The target is a DUF86 domain-containing protein from Cyanobacteriota.

Target sequence: MQSNNRDVASIWDMVQSIRRIQSFTNDQTFDEYLNDIRTISAVERQFEVLGEAARRISNEFRQAHPIIDWQRIVGLRNIVAHRYDEVRQDILWTIIHSELAPLLAQLESILPPLPNEQ

Starting antibody Fv, numbered sequentially along each chain: VH: QVQLVESGPALVKPTQTLTLTCSFSGFPPTKDIVIDSWIRQPPGKALEWLALILQPDSKAYSSSLKTRLTISKDTSKSQVVLTMTNMDPVDTATYYCARALYSIEDDGIKSALWGRGTLVTVSS VL: QPVLTQPPSASGTPGQRVTISCSGSSSDIGRSIISWYQQVPGTAPKLLIYGDKPGSSGVPDRFSGSKSATSASLAISGLQSEDEADYYCAAHRRSSSDPLVFGGGTKLTVL

Computed backbone of the complex, before any changes:
């Protein structure tokens, strides 16, 4: 069963968001991150993109890939899409450094090869 | 039953290093984010946050005490350890450990528990 | 200057509504999650309120929290004698080297 193009495009959006978050934070300690409002804002935006892309994934695709915790990823949107005054950076930092790399590997493993154009 | 217990010396001399251990028991496995903290309270005074740890690379320290503090976590022993160097009589306080469980799905704290605290007196 | 300022004391009679304030900068209040802790003397603190939600299922509905840009409030309705305790606000700050700070505490006396 092949995923439709919309689901595959959403998976690519998730992959790119994760790669951007990792790129933004890969040379920082947590203390440096906490004092870097520019990077914090960029990371929050990319978590929004990640969660929105996950929300667009069809139920059929989610059921075909149950090892991915789709509801947890969509929940990230609610955390960062609430008022900015309620975003806990210790929580986001932990997600960045404990959950994003395994998730990225899972998403990359389920991407089909880029379609050969007819 | 779920339990947090602080352990360490009750008496420390000035300049010595304090090591406190928080032992956790009865906590079931969880996918929630675990936030472990140390907080102190000098007798008759306010609570003061010292440090937190979520995982070995996710830790933060009070900026005023940062050069004196080290926090670490050993999940195999279910322990969190705080080390504080160069103790002084003004560091006399009750030291608490605390664990909060944060649910991403619920966007909130599921559970927040404190130990009963351990009094550390710094005196010559 | 303390980051979070609380009145050192407050009082009320049983059945009254009492509020305890916590003030600070817009970054320390308005752009932070504010939590409230209750400490009965001689015991460990207990989380009452985290943001706009109770800190545990055992917290009575008569405790509630609110905030504005520079002030947060803990409200206790239907005051009871067992509510006599010290109350601390704490800020979970969005961007700071100190991601958690406590206020100085308020001693609530029930008359």
């Amino acid at each position: 069963m092949q995923s439709n193009n919309r689901d595959v495009a959403s998976i690519w959006d998730m992959v790119q968001s994760i790669r951007r978050i990792q790129s933004f934070t890969n040379d920082q300690t947590f203390d440096e991150y906490l004092n870097d409002i520019r990077t914090i804002s960029a990371v929050e935006r990319q978590f929004e993109v990640l969660g929105e892309a996950a929300r667009r994934i069809s139920n059929e695709f989610r059921q075909a890939h149950p090892i991915i915790d789709w509801q947890r990823i969509v929940g990230l949107r609610n955390i960062v899409a609430h008022r900015y005054d309620e975003v806990r950076q210790d929580i986001l930092w932990t997600i960045i450094h404990s959950e994003l790399a395994p998730l990225l590997a899972q998403l990359e493993s389920i991407l089909p090869p880029l379609p050969n154009e007819q | 039953q779920v339990q947090l217990v602080e352990s360490g010396p009750a008496l420390v001399k000035p300049t010595q290093t304090l090591t406190l251990t928080c032992s956790f028991s009865g906590f079931p496995p969880t996918k929630d984010i675990v936030i472990d903290s140390w907080i102190r309270q000098p007798p008759g005074k306010a609570l003061e946050w010292l440090a937190l740890i979520l995982q070995p690379d996710s830790k933060a320290y009070s900026s005023s005490l940062k050069t004196r503090l080290t926090i670490s976590k050993d999940t195999s022993k279910s322990q969190v350890v705080l080390t504080m160097t160069n103790m002084d009589p003004v560091d006399t306080a009750t030291y608490y450990c605390a664990r909060a469980l944060y649910s991403i799905e619920d966007d909130g704290i599921k559970s927040a528990l404190w130990g009963r605290g351990t009094l550390v007196t710094v005196s010559s | 200057q303390p980051v979070l300022t609380q009145p050192p004391s407050a009082s009320g009679t049983p059945g009254q509504r009492v509020t305890i304030s916590c003030s600070g900068s817009s970054s320390d209040i308005g752009r932070s999650i504010i939590s409230w802790y209750q400490q009965v003397p001689g015991t460990a603190p207990k989380l009452l309120i985290y943001g706009d939600k109770p800190g545990s299922s055992g917290v009575p509905d008569r405790f509630s929290g609110s905030k504005s840009a520079t002030s947060a409030s803990l409200a206790i309705s239907g005051l009871q004698s067992e509510d006599e305790a010290d109350y601390y606000c704490a800020a979970h700050r969005r961007s700071s080297s100190d991601p958690l700070v406590f206020g100085g505490g308020t001693k609530l006396t029930v008359l």

The structures described here, and the effects of every mutation, are computed rather than measured.

The first mutant combines VH L54V, Y102K and D107S, and it ranks lower than the starting design, our initial reference. In CDR-H2, VH L54 lies against D90 and T94 on a target helix, and the shorter valine keeps only T94. In CDR-H3, lysine at VH 102 still meets the target's I91, but brings a charge to a hydrophobic contact, while serine at VH 107 gives up the aspartate's packing against target I79. Any of the three could contribute to the drop.

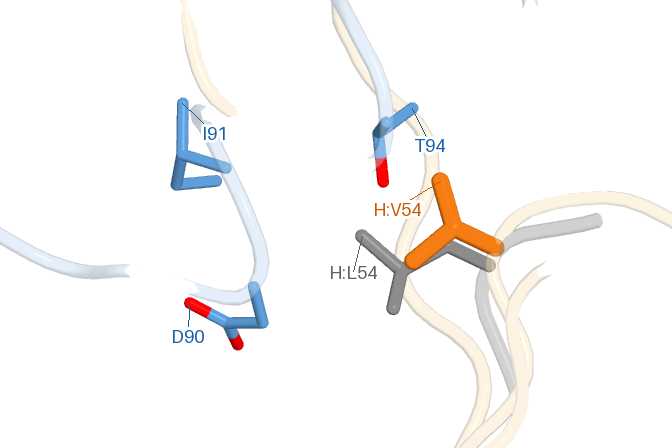
VH L54V beside target D90, I91 and T94, with the old side chain in gray, the new one in orange and target residues in blue. Here and below, any dashes link polar atoms that lie close in one sampled model; the text goes by what most predictions agree on, which may be fewer bonds.

A mutant carrying VH I33G, VH L52F and VL S97A also ranks worse. VH I33, in CDR-H1, rests on the target's I91 and I95, and glycine has no side chain to do that job. The phenylalanine in CDR-H2 makes fuller contact with target D90 than the leucine did, and the alanine in CDR-L3 retains a faint touch on target N35 but none on D31. The lost hydrophobic packing is the likeliest cost, though it is not tested alone.

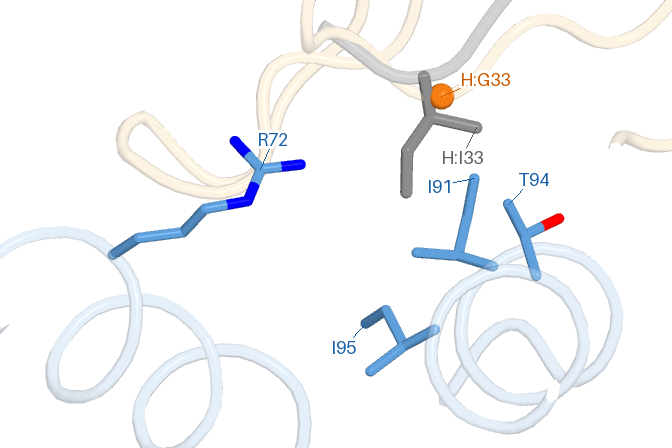
VH I33G, with target R72, I91, T94 and I95.

With VH L54E, VL I33L and VL P99N, the design ranks far lower, and the complex can no longer be modelled with confidence. That leaves only the old contacts to reason from. Glutamate at VH 54 would put a negative charge beside the target's D90. VL I33, in CDR-L1, sits against E86 and R88 of a target loop, where leucine's different branching might fit less well. VL P99 has no stable contact to lose, but replacing a proline could loosen CDR-L3.

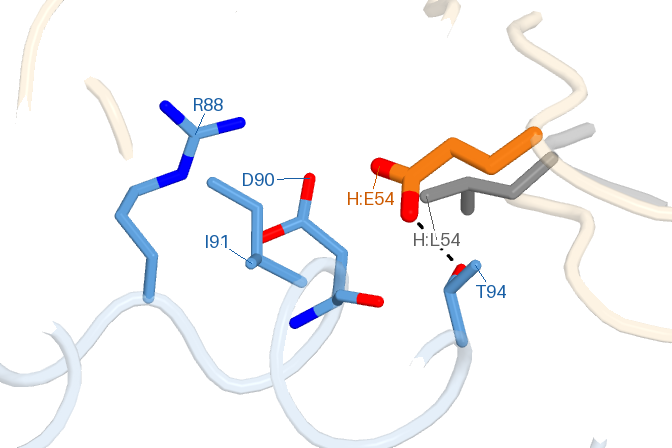
VH L54E, with target R88, D90, I91 and T94.

The combination of VH Q55E, VH A112D and VL S95T ranks worse, and the Fv shifts on the target. VL S95 in CDR-L3 hydrogen-bonds to the backbone of target L34, whereas the threonine ends up against target R83. The glutamate at VH 55 only brushes the target's D90 and T94, and VH 112 makes no steady contact in either form. CDR-H2 picks up contacts with target V87 and D90, but VH I33 leaves target I95, VH I35 leaves I91 and VL R31 leaves D85. The new pose appears to be a poor trade.

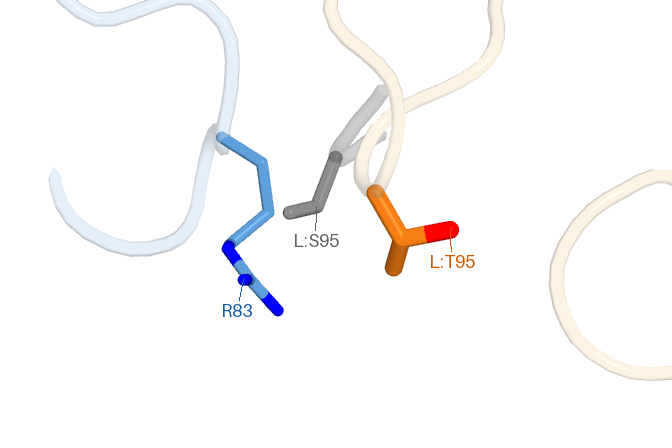
VL S95T and target R83, with the old binder laid onto the new pose.

VH K110E, on its own, ranks higher and becomes the reference. Neither lysine nor glutamate at this CDR-H3 position holds a steady contact with the target, and the one gain is elsewhere, where VH P56 settles against target H97. The contacts do not really explain the improvement. Reversing the charge may suit a loop that faces an arginine-bearing surface, or it may alter how CDR-H3 sits.

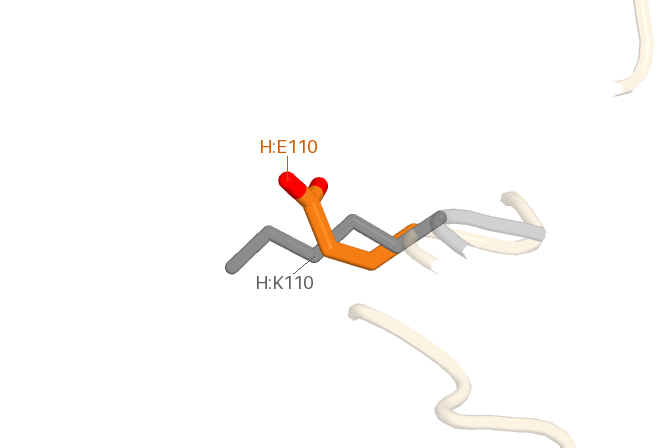
VH K110E, with no target residue close enough to be drawn.

Adding VH I35F, VH A60F and VL S96D gives a mutant that ranks lower. Phenylalanine at VH 35, in CDR-H1, turns glancing contacts with target R88 and I91 into real packing, and the one at VH 60, in CDR-H2, meets target F30 as the alanine already did. Meanwhile VH I33 loses target T94, VH L54 loses D90 and VH P56 loses H97, as though the extra bulk displaces its neighbours. The aspartate in CDR-L3 also presses against the target's D31, a likely repulsion.

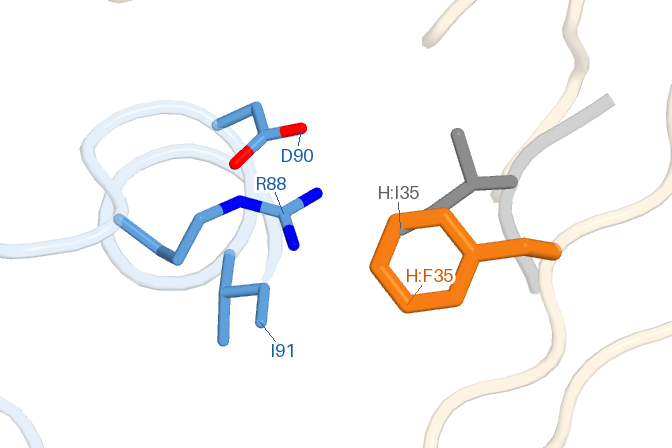
VH I35F, with target R88, D90 and I91.

The mutant with VH L52Q, L54F and Y102F ranks about level with the reference, which stays in place. Glutamine at VH 52 hydrogen-bonds to target D90. Phenylalanine at VH 54 keeps the leucine's contacts with target F30 and D90 and adds W93, and phenylalanine at VH 102 reaches target I79 as well as I91. VH Q55 also engages target T94, and VL K67 meets E86. The aromatic rings seem to be accommodated, but the added contacts bring no net gain.

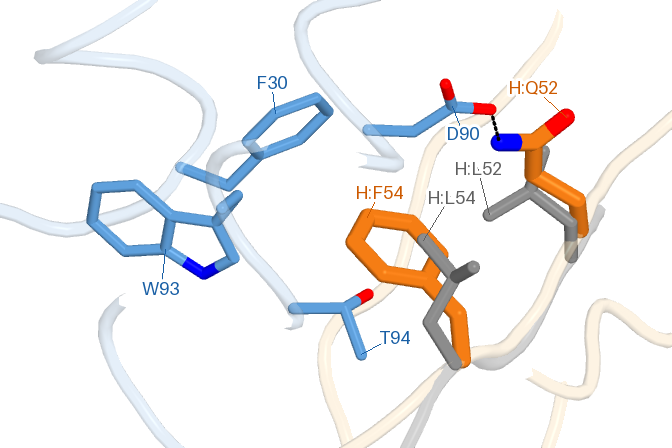
VH L54F and L52Q, with target F30, D90, W93 and T94.

Taken alone, VH L54V ranks worse. The leucine packs against the target's F30 and D90, while valine, a carbon shorter, loses F30 and merely grazes D90 and T94. A new hydrogen bond from VH D107 to target H82 does not make up for it. Here the mutation is isolated, and it suggests that this position needs enough nonpolar reach to span the gap between two target helices.

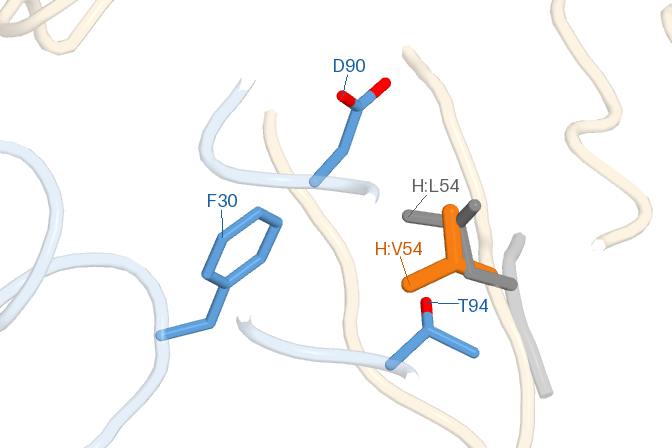
VH L54V, with target F30, D90 and T94.

VL S96M ranks lower too. One might expect methionine to take advantage of the target's nearby L34, but it skims that leucine just as the serine does. VH P56 comes away from target H97, and otherwise the contacts offer little explanation. Extra hydrophobic surface at this CDR-L3 position apparently finds nothing to bury itself against.

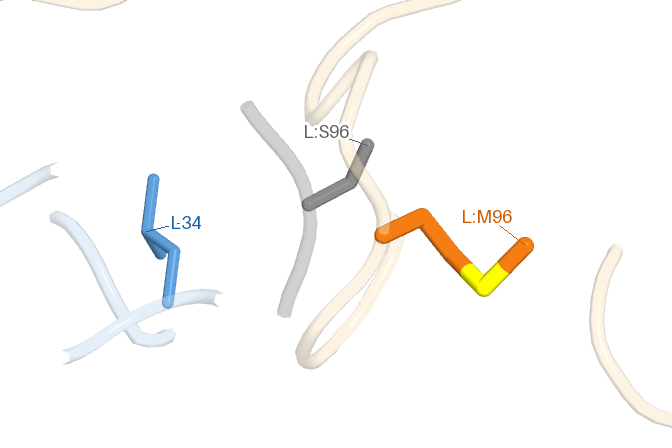
VL S96M beside target L34.

Next comes VL S32N, in CDR-L1, which ranks below the reference. Serine lightly touches the target's E86, and asparagine is similarly tentative with D85 and E86. Around it, VL R31 gains a backbone-to-backbone hydrogen bond with target E86 and VL I33 gains packing on D85, while VH P56 again loses target H97. These rearrangements give no clear reason for the decline.

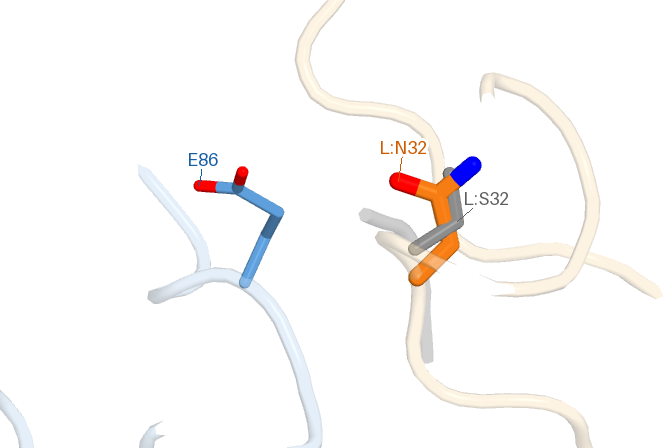
VL S32N beside target E86.

The mutant combining VH Q55R, VH I109S and VL P99L ranks better, and all three mutations pass into the new reference. Where the CDR-L3 proline had no steady contact, leucine packs against the target's F30, L34 and D90, a sensible match for two hydrophobic side chains on one helix. In CDR-H3, serine at VH 109 drops the isoleucine's marginal contact with target R88, and the neighbouring VH E110 now forms a salt bridge to that arginine, perhaps because it has more room. Arginine at VH 55 stays on the fringe of target T94 and S98. The design improves despite VH P56 losing target H97 and VH D107 losing I79. The leucine and the salt bridge are both plausible causes, but their shares cannot be separated.

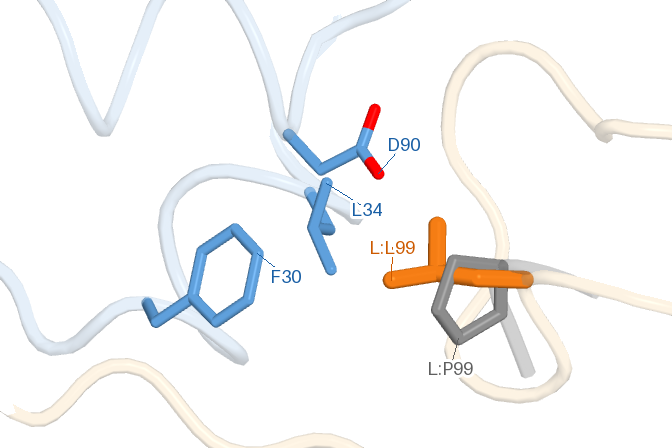
VL P99L, with target F30, L34 and D90.

With VH L54N, VH K59W and VL R94L, the ranking is far worse and no reliable pose emerges. In the reference, VL R94 in CDR-L3 forms a salt bridge with the target's E44 and a backbone-to-backbone hydrogen bond with Q89. Leucine could in principle keep the backbone bond, but cannot supply the charge. Asparagine at VH 54 puts a polar group where leucine covered target F30, and tryptophan at VH 59 adds bulk where lysine only just reached that same ring. The mutations at VL 94 and VH 54 are the obvious suspects, though neither is isolated.

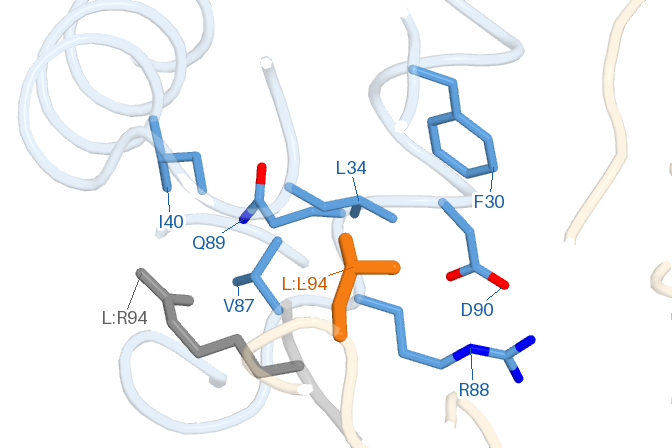
VL R94L, with the mutant laid onto the earlier design's pose and target F30, L34, I40, V87, R88, Q89 and D90 drawn.

VL S32N, now made in the updated reference, ranks about the same and is not kept. Its faint contact moves from the target's E86 to D85, and the salt bridge from framework residue VL K67 switches the same way. VL R31 and R94 pick up target E86 as VL I33 lets go of it, and VL K53 no longer sits close to the like-charged target R83. This looks like an even exchange along the loop, and asparagine helps in neither background.

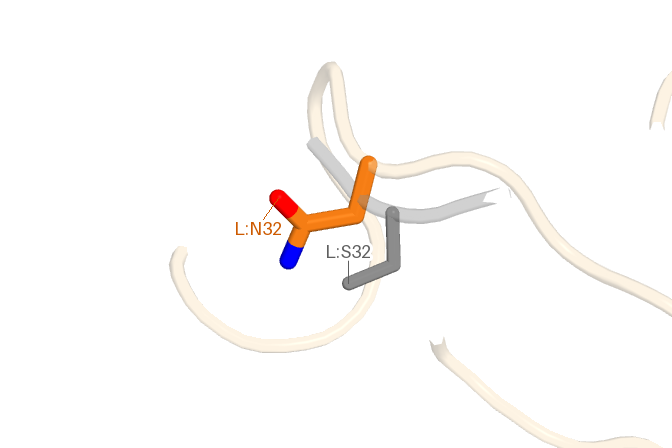
VL S32N, with no target residue near enough to be shown.

A mutant with VL R31G, S32G and Y50W ranks lower. The two CDR-L1 residues have only light contact with the target's acidic D85 and E86, as do the glycines, but the change removes a complementary charge and probably makes the loop floppier. The clearer loss is at framework position VL 50, where tyrosine hydrogen-bonds to target R88 and tryptophan, lacking the hydroxyl, makes no lasting contact. VH I35 gains packing on target I91, without rescuing the mutant.

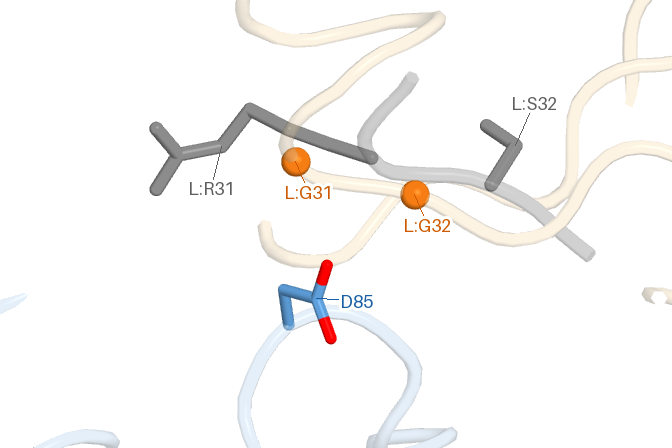
VL R31G and S32G beside target D85.

The best design overall therefore carries VH Q55R, I109S and K110E together with VL P99L. It ranks far higher than the start, and its predicted interface is confident.

Final sequence: VH: QVQLVESGPALVKPTQTLTLTCSFSGFPPTKDIVIDSWIRQPPGKALEWLALILRPDSKAYSSSLKTRLTISKDTSKSQVVLTMTNMDPVDTATYYCARALYSIEDDGSESALWGRGTLVTVSS VL: QPVLTQPPSASGTPGQRVTISCSGSSSDIGRSIISWYQQVPGTAPKLLIYGDKPGSSGVPDRFSGSKSATSASLAISGLQSEDEADYYCAAHRRSSSDLLVFGGGTKLTVL

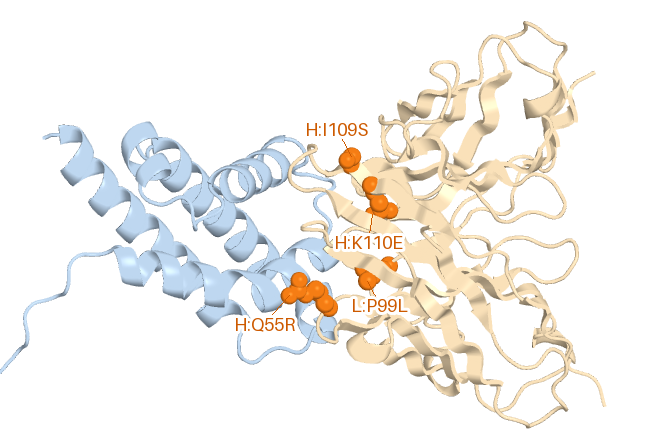
The whole final complex, with the target in pale blue, the binder in pale orange and the side chains that differ from the start as orange spheres.

For this target, the predictions favor hydrophobic side chains on two helical patches. VH I33, Y102 and I104 between them cover the target's L76, I79, I91 and I95, although VH I104 is never mutated and its importance rests on contacts alone. VH L54 and VL L99 cover the patch around target F30, L34 and D90. VH 54 does best with a substantial nonpolar residue: leucine serves, phenylalanine is tolerated alongside other changes, and valine seems too short.

Around these patches, the favored design pairs charges. Target R88 is held by VH E110 and by hydrogen bonds from VL Y50 and H92. VL R94 pairs with target E44, VL K67 with E86, VH K31 with D69, VH E105 with R72 and VH D107 with R83. The predictions argue against trimming the hydrophobic contacts, placing acids beside target D31 or D90, and giving up VL R94 or Y50, though most of that evidence comes from combined mutations. Enlarging the fringe residues VL S32 and S96 brings no predicted benefit.